Designing a minibinder against dihydrofolate reductase

The target is dihydrofolate reductase from Erysipelothrix sp.

Target sequence: MFKIIVALDSDLAIGYQGWMPWDLPEDLQHFKDTTDGSNLLMGSTTFMGLKRPLPNRKTYVVSSKPVAESENVVWVSDLTTFINKHKNSDTDIFVCGGASIYKQLLPYTKEMIISLVNGKHKSDTLFPSFEAELFDKQLIKTYVDFKVFRYIRKGEIA

Starting binder: MMTEEELLAKFAAKYGVDPDVVEDNMRFFDEDGREYTVEELIKLLSPDFDGDFEEGIKFKRII

Folding the sequences together gives this model.
């Protein structure tokens, strides 16, 4: 099944000029702790911004152009086929962005883990608006500069 | 001269993260936007072992 993991502010900002608009090491540790040993799904721009493929995680990279594959890096050339194969699978796949990938996966997402970052930030990239009433919202943890919420879909995915 | 392991441990302590998070997920820049490799940071920071390193270096992440 698909799970979104994202850090955003109250205006749904997720990026500015290719980077997160904030510097929050505890959120980066939270990302590792949540996704370690799991599968990731991301767009090619997000993947190419990584220093290296994240260890101990199988990464599916959505791209119209070929991606060099390895044991832990898998090219996804047809996102619709990939969604239909995995949306009802027992295997969890964490959706890690960017904005286009979040938008396409949101209807098929059972759970979202959202870091709500304090304040408002200059941004050129937003998380898709969504109907929060379709989810049960739980506060998981409070940090100095952000809070982590778990959103669990009440009904069926698309 | 500081080892890579010592640098990663100092950054990990500064940021409150595991050393492998520093190694795998953090990219370091000066205020002019120049990116530094771990080797370059070792050379820049080695004269000072107090745990607080140069104010002009900040990390960024994409994910």
């Amino acid at each position: 099944m698909f799970k979104i993991i994202v850090a955003l502010d109250s205006d749904l900002a997720i990026g500015y000029q290719g980077w997160m608009p904030w510097d929050l090491p505890e959120d980066l540790q939270h990302f590792k702790d949540t996704t370690d040993g799991s599968n990731l799904l991301m767009g090619s721009t997000t993947f190419m911004g990584l220093k290296r493929p994240l260890p101990n995680r199988k990464t599916y990279v959505v791209s119209s152009k070929p991606v060099a594959e390895s044991e832990n890096v898998v090219w996804v050339s047809d996102l619709t086929t990939f969604i239909n194969k995995h949306k009802n699978s027992d295997t969890d796949i964490f959706v890690c962005g960017g904005a286009s990938i979040y938008k396409q996966l949101l209807p098929y997402t059972k759970e979202m883990i959202i870091s709500l970052v304090n304040g408002k930030h200059k941004s050129d990239t937003l998380f898709p608006s969504f109907e929060a009433e379709l989810f049960d919202k739980q506060l998981i943890k409070t940090y100095v500069d952000f809070k982590v919420f778990r959103y669990i879909r009440k009904g069926e995915i698309a | 001269m500081m080892t890579e392991e010592e640098l990663l441990a100092k950054f990990a302590a500064k940021y409150g993260v595991d050393p492998d998070v520093v190694e795998d997920n953090m990219r370091f820049f000066d205020e002019d936007g120049r990116e530094y490799t771990v080797e370059e940071l070792i050379k820049l920071l080695s004269p000072d072992f107090d745990g607080d390193f140069e104010e002009g270096i900040k990390f960024k992440r994409i994910i």

All structures and binding outcomes here are computed predictions, not experimental measurements.

1. Problem: Is the D20E variant predicted to bind worse than the template, meaning the best design so far (here the starting binder)? Solution: No, it is about equivalent, and the template stays. In the binder's second helix, D20 forms a salt bridge with target K32. The longer glutamate keeps that bridge and adds packing, but also approaches the like charge of target D36, so gains and costs may cancel.

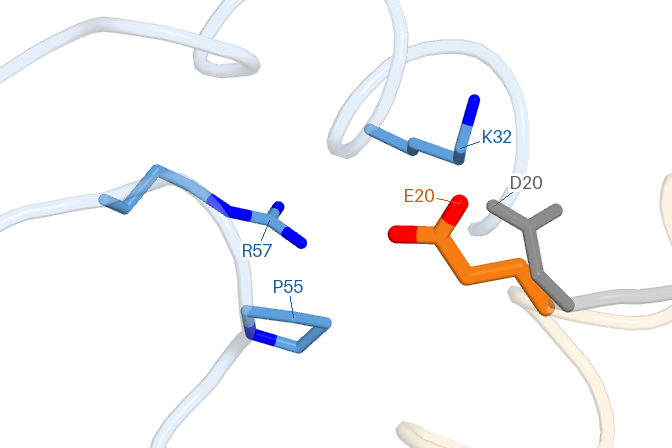
D20E with target K32, P55 and R57; close-ups show the old side chain in gray, the new in orange and target residues in blue. Here and below, any dashes link polar atoms that lie close in one sampled model; the description keeps to bonds found in a majority of the models.

2. Problem: True or false: the D24P variant is predicted to bind less tightly than the template. Solution: True, far less tightly, so D24 stays. This second-helix aspartate pairs with target R52 and rests against target P55. The variant has no reliable bound model. Proline removes the charge and tends to disrupt helices, and either effect could be responsible.

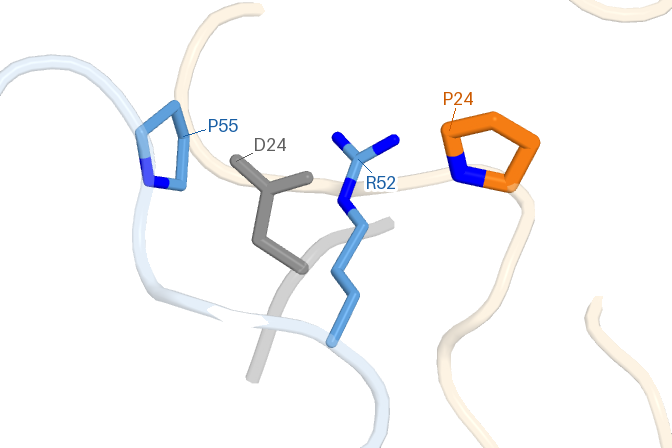
D24P laid onto the earlier design's pose, with target R52 and P55.

3. Problem: Would F29I count as an affinity-maturing edit? Solution: No, it erodes predicted affinity and is dropped. F29, on the binder's first strand, lies against target W19. The variant cannot be placed with confidence, but a branched isoleucine plausibly covers tryptophan less well than a flat ring does.

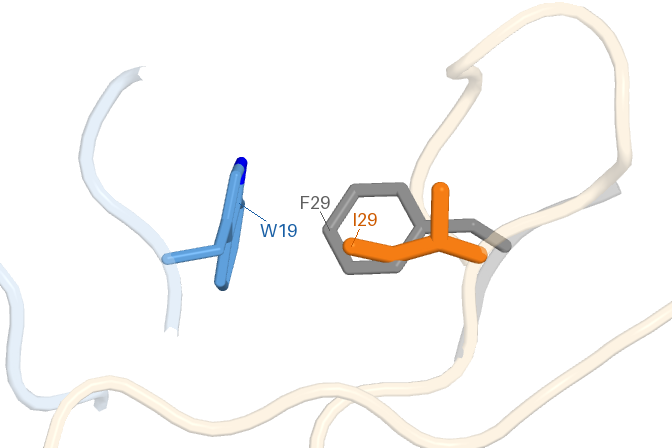
F29I with target W19.

4. Problem: If I introduce D18F, does predicted binding go down? Solution: Yes, it drops sharply, and D18 stays. This binder loop residue hydrogen-bonds to target Q29 and forms a salt bridge with target K32, though it sits near the acidic target D33. The variant's pose is uncertain. Losing the polar side-chain contacts probably costs more than relieving the repulsion gains.

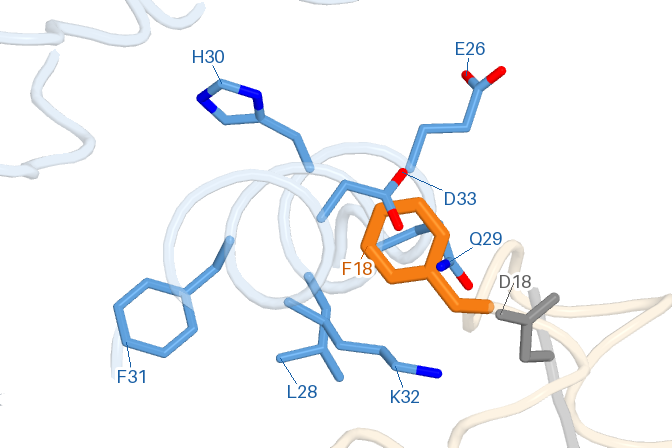
D18F laid onto the earlier design's pose, with target residues including Q29, K32 and D33.

5. Problem: Is predicted binding worse or better with V17M, D20A and I62K together? Solution: Worse, and none is kept. In the template, loop residue V17 touches target P25 and Q29, D20 pairs with target K32, and I62 in the tail meets target W19 and G49. No dependable pose emerges. The lost salt bridge or a charge at a nonpolar contact could hurt, but the edits cannot be separated.

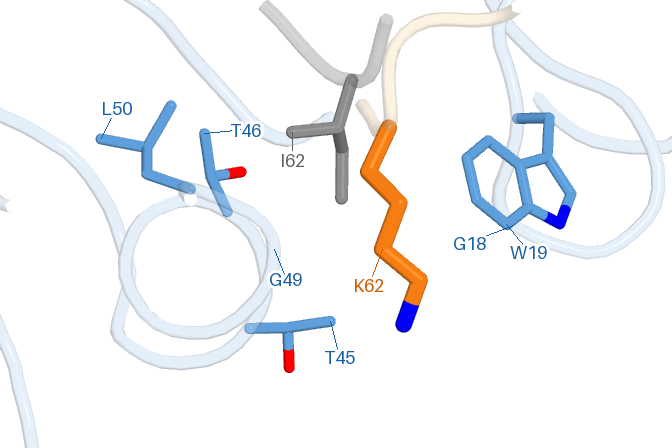
I62K with target residues including W19, G49 and L50.

6. Problem: Is the variant with K58Y, R61K and I62L worse at binding than the template? Solution: Yes, it is predicted to be worse and is discarded. Binder K58, on the second strand, has no steady target contact, whereas binder R61 pairs with target D27 and lies against target M20 and L28. The new contacts are uncertain. Although R61K and I62L preserve charge and hydrophobicity, their altered shapes may fit less well.

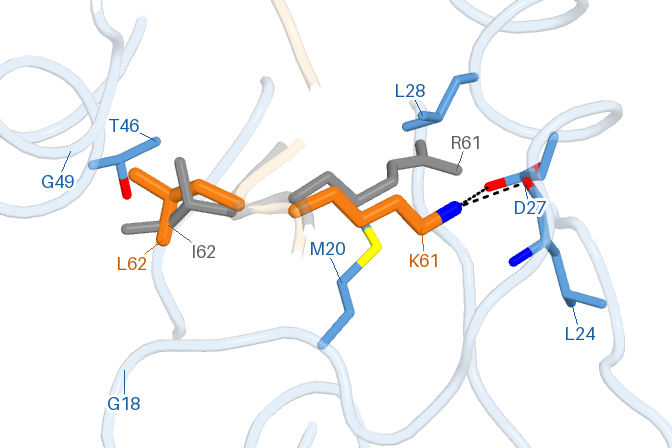
R61K and I62L with target residues including M20, D27, L28 and G49.

7. Problem: True or false: the variant with M26A, R61M and I63D is expected to bind less tightly than the template. Solution: True, so the template stands. Binder M26 hydrogen-bonds to target K51 through its backbone, which alanine could also do. R61M gives up the charge that pairs with target D27, and I63D puts an acid where isoleucine meets target F31, M42 and L50. Burying that acid is a plausible cost, but with combined edits and no trustworthy pose, the cause stays open.

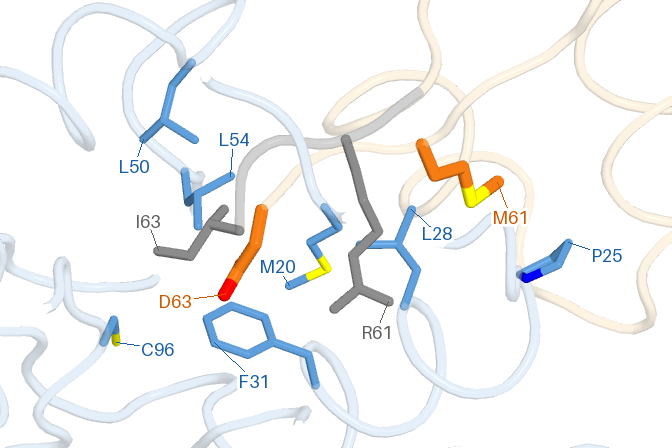
R61M and I63D laid onto the earlier design's pose, with target residues including M20, F31 and L50.

8. Problem: Would R27Y be considered an affinity-maturing edit? Solution: Yes, predicted affinity rises, and the variant becomes the template. On the binder's first strand, R27 rests against target W19 and K51 and hydrogen-bonds to the backbone of target G49. Tyrosine keeps these contacts and adds a hydrogen bond to the backbone of target K51. Its rigid ring and hydroxyl seem to suit a site offering both packing surface and exposed backbone.

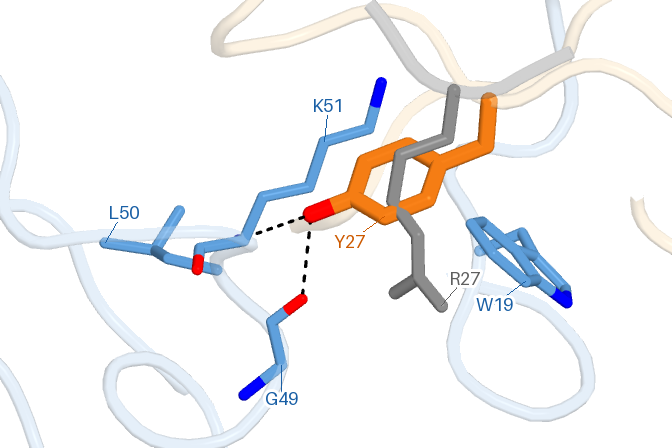
R27Y with target W19, G49, L50 and K51.

9. Problem: If I introduce V21Y, D24M and N25S, does predicted binding go down? Solution: Yes, it drops, and these second-helix edits are set aside. Binder Y21 gains a hydrogen bond to target R57, but M24 loses the salt bridge with target R52, and S25 only grazes target L28, where N25 packs. Binder D18 also loses a hydrogen bond to target Q29. Together the losses appear to outweigh the gains.

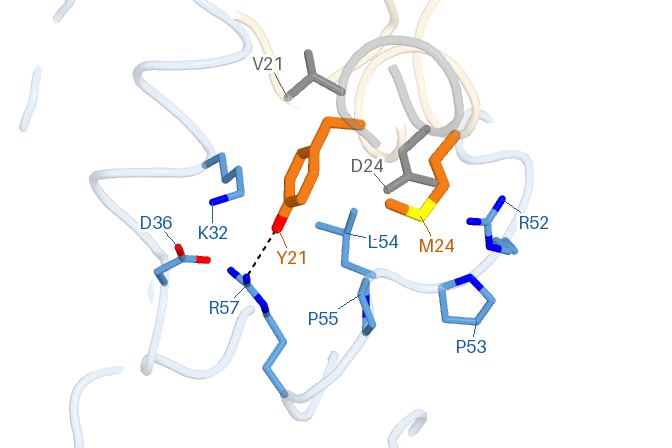
D24M and V21Y with target residues including K32, R52, L54 and R57.

10. Problem: Is modelled binding worse or better with Y27K? Solution: Far worse, so Y27 stays. The tyrosine combines packing against target W19 with hydrogen bonds to the target backbone at G49 and K51. The lysine variant finds no convincing pose. Tyrosine and arginine both carry a flat group capable of hydrogen bonding, which lysine lacks and this site may need.

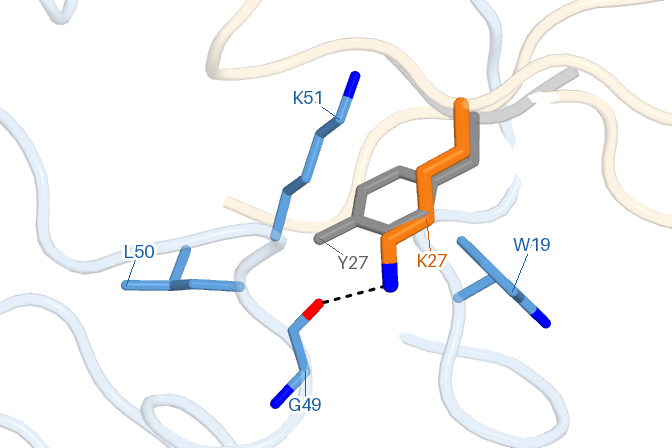
Y27K with target W19, G49, L50 and K51.

11. Problem: Is the F59L variant worse at binding than the template? Solution: No, it is predicted to be about equivalent, and F59 is retained. On the binder's second strand, F59 lies against target D23 and P25, while the smaller leucine only brushes them. This packing apparently contributes little.

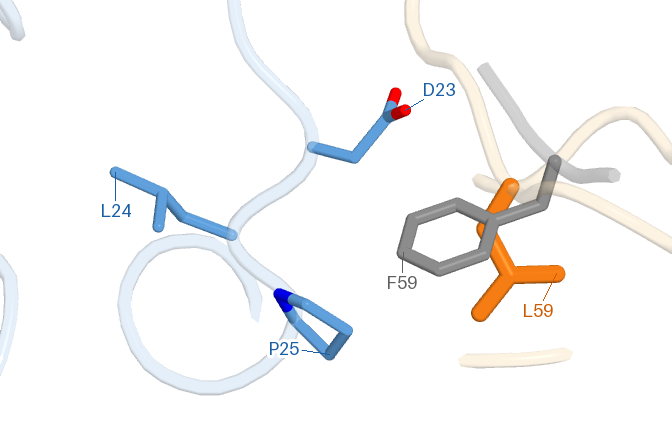
F59L with target D23, L24 and P25.

12. Problem: True or false: the variant with Y15R, F29M and I62L is predicted to bind less tightly than the template. Solution: True, and it is not kept. Binder R15, in the first helix, still meets target P25, and M29 still meets target W19. Binder L62, however, leaves target W19 and G49, and binder E23 and Y27 lose hydrogen bonds to target K51. The shifted tail may matter, but I62L is not tested alone.

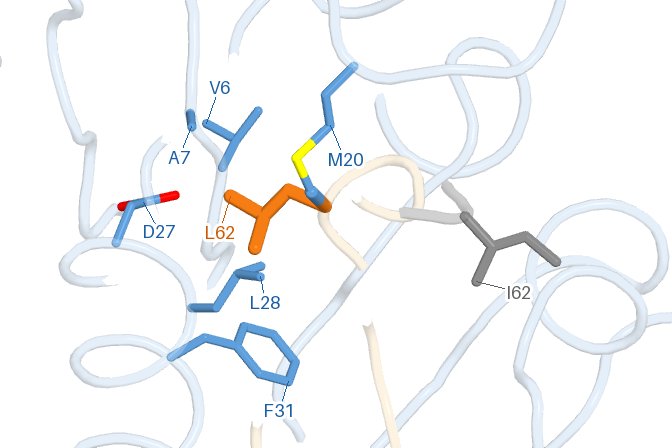
I62L, the old binder laid onto the new pose, with target residues including M20, D27 and F31.

13. Problem: Would I63L count as an affinity-maturing edit? Solution: No, predicted affinity stays about flat, and I63 remains. In the current template, this last binder residue only skims target M20 and T46. Leucine settles against target F31, T46 and L50 without clear benefit, suggesting that either hydrophobic shape serves.

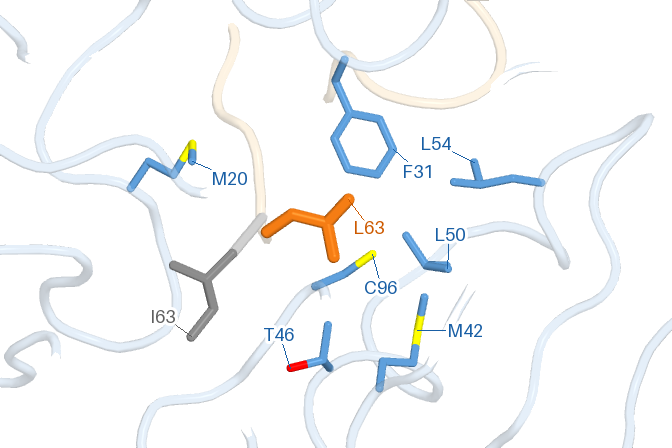
I63L with target residues including F31, T46 and L50.

14. Problem: If I introduce E23Q, does predicted binding go down? Solution: No, it goes up, and Q23 joins Y27 in the template. In the binder's second helix, E23 has a salt bridge with target R52 and a backbone hydrogen bond to target K51. Glutamine simply rests against R52. These contacts do not explain the gain, but they show that a modelled salt bridge can be dispensable.

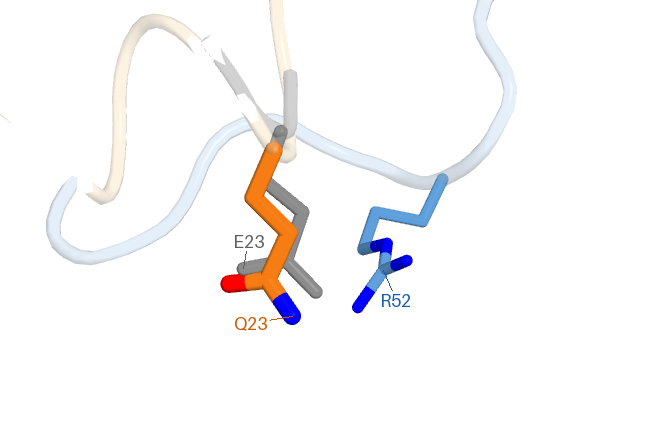
E23Q with target R52.

15. Problem: Is predicted binding worse or better with Y27R? Solution: Worse, so Y27 is kept. Restoring arginine preserves the contacts with target W19, G49 and K51, except for the hydrogen bond to the K51 backbone. This mirrors trial 8 and suggests that the extra bond, or the ring that positions it, gives tyrosine its advantage.

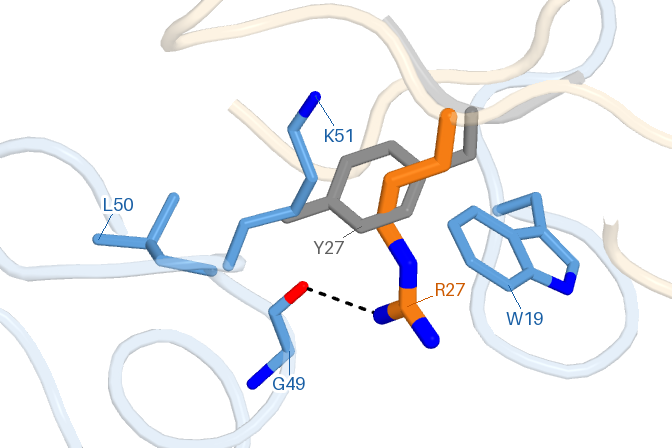
Y27R with target W19, G49, L50 and K51.

16. Problem: Is the variant with Q23R, N25L and R61Q worse at binding than the template? Solution: No, it is predicted to be far better, and all three edits enter the template. Where binder N25 meets only target L28, L25 also reaches target L54. Binder Q61 keeps the backbone bond with target M20 and trades the salt bridge to target D27 for a hydrogen bond to the backbone of target L24. Binder R23 lies against target R52 despite their like charges. Added hydrophobic packing and an easier-to-bury neutral side chain are plausible reasons, though no single edit can be credited.

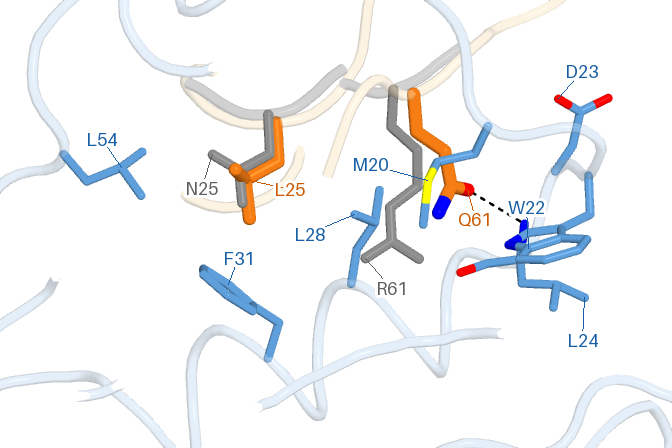
R61Q and N25L with target residues including M20, L24, L28 and L54.

17. Problem: True or false: the T3S variant is predicted to bind less tightly than the template. Solution: True, far less tightly, so T3 stays. Neither side chain at this loop position near the binder's N-terminus touches the target steadily, so the contacts leave the result unexplained.

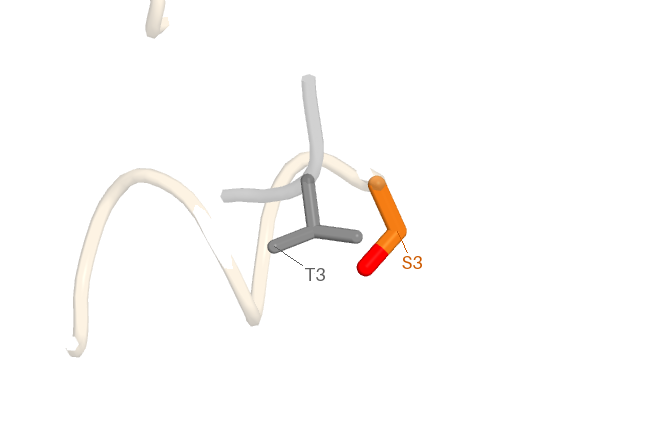
T3S, the old binder laid onto the new pose, with no target residue close enough to draw.

The best design comes from trial 16 and differs from the start by E23R, N25L, R27Y and R61Q. It is predicted to bind far better than the starting binder, with a confidently modelled interface.

Final binder: MMTEEELLAKFAAKYGVDPDVVRDLMYFFDEDGREYTVEELIKLLSPDFDGDFEEGIKFKQII

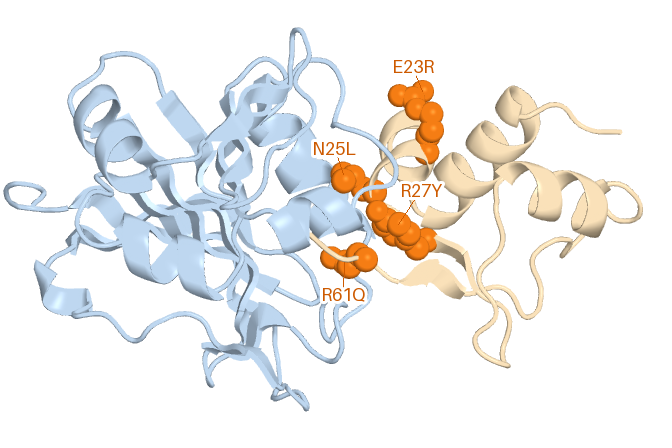
The whole final complex, with the target pale blue, the binder pale orange and side chains that differ from the start as orange spheres.

What does this target want from a binder? The predictions favor aromatic side chains against target W19: phenylalanine at binder position 29, and tyrosine at 27, where it also bonds to the target backbone. They favor keeping binder D18 and D24 opposite target K32 and R52. Binder position 23 needs no acid, since glutamine outperforms glutamate there.

As a set, the predictions also favor binder R23, a hydrophobic L25 against target L28 and L54, and a neutral, polar Q61 bonded to the target backbone. Keeping I62 and a hydrophobic residue at 63 looks prudent, though the evidence against charges in this binder tail comes only from combined edits. D20E, F59L and I63L are tolerated without clear gain.

The predictions argue against proline at binder position 24, phenylalanine at 18, isoleucine at 29, arginine or especially lysine at 27, and, for reasons the interface does not reveal, serine at 3.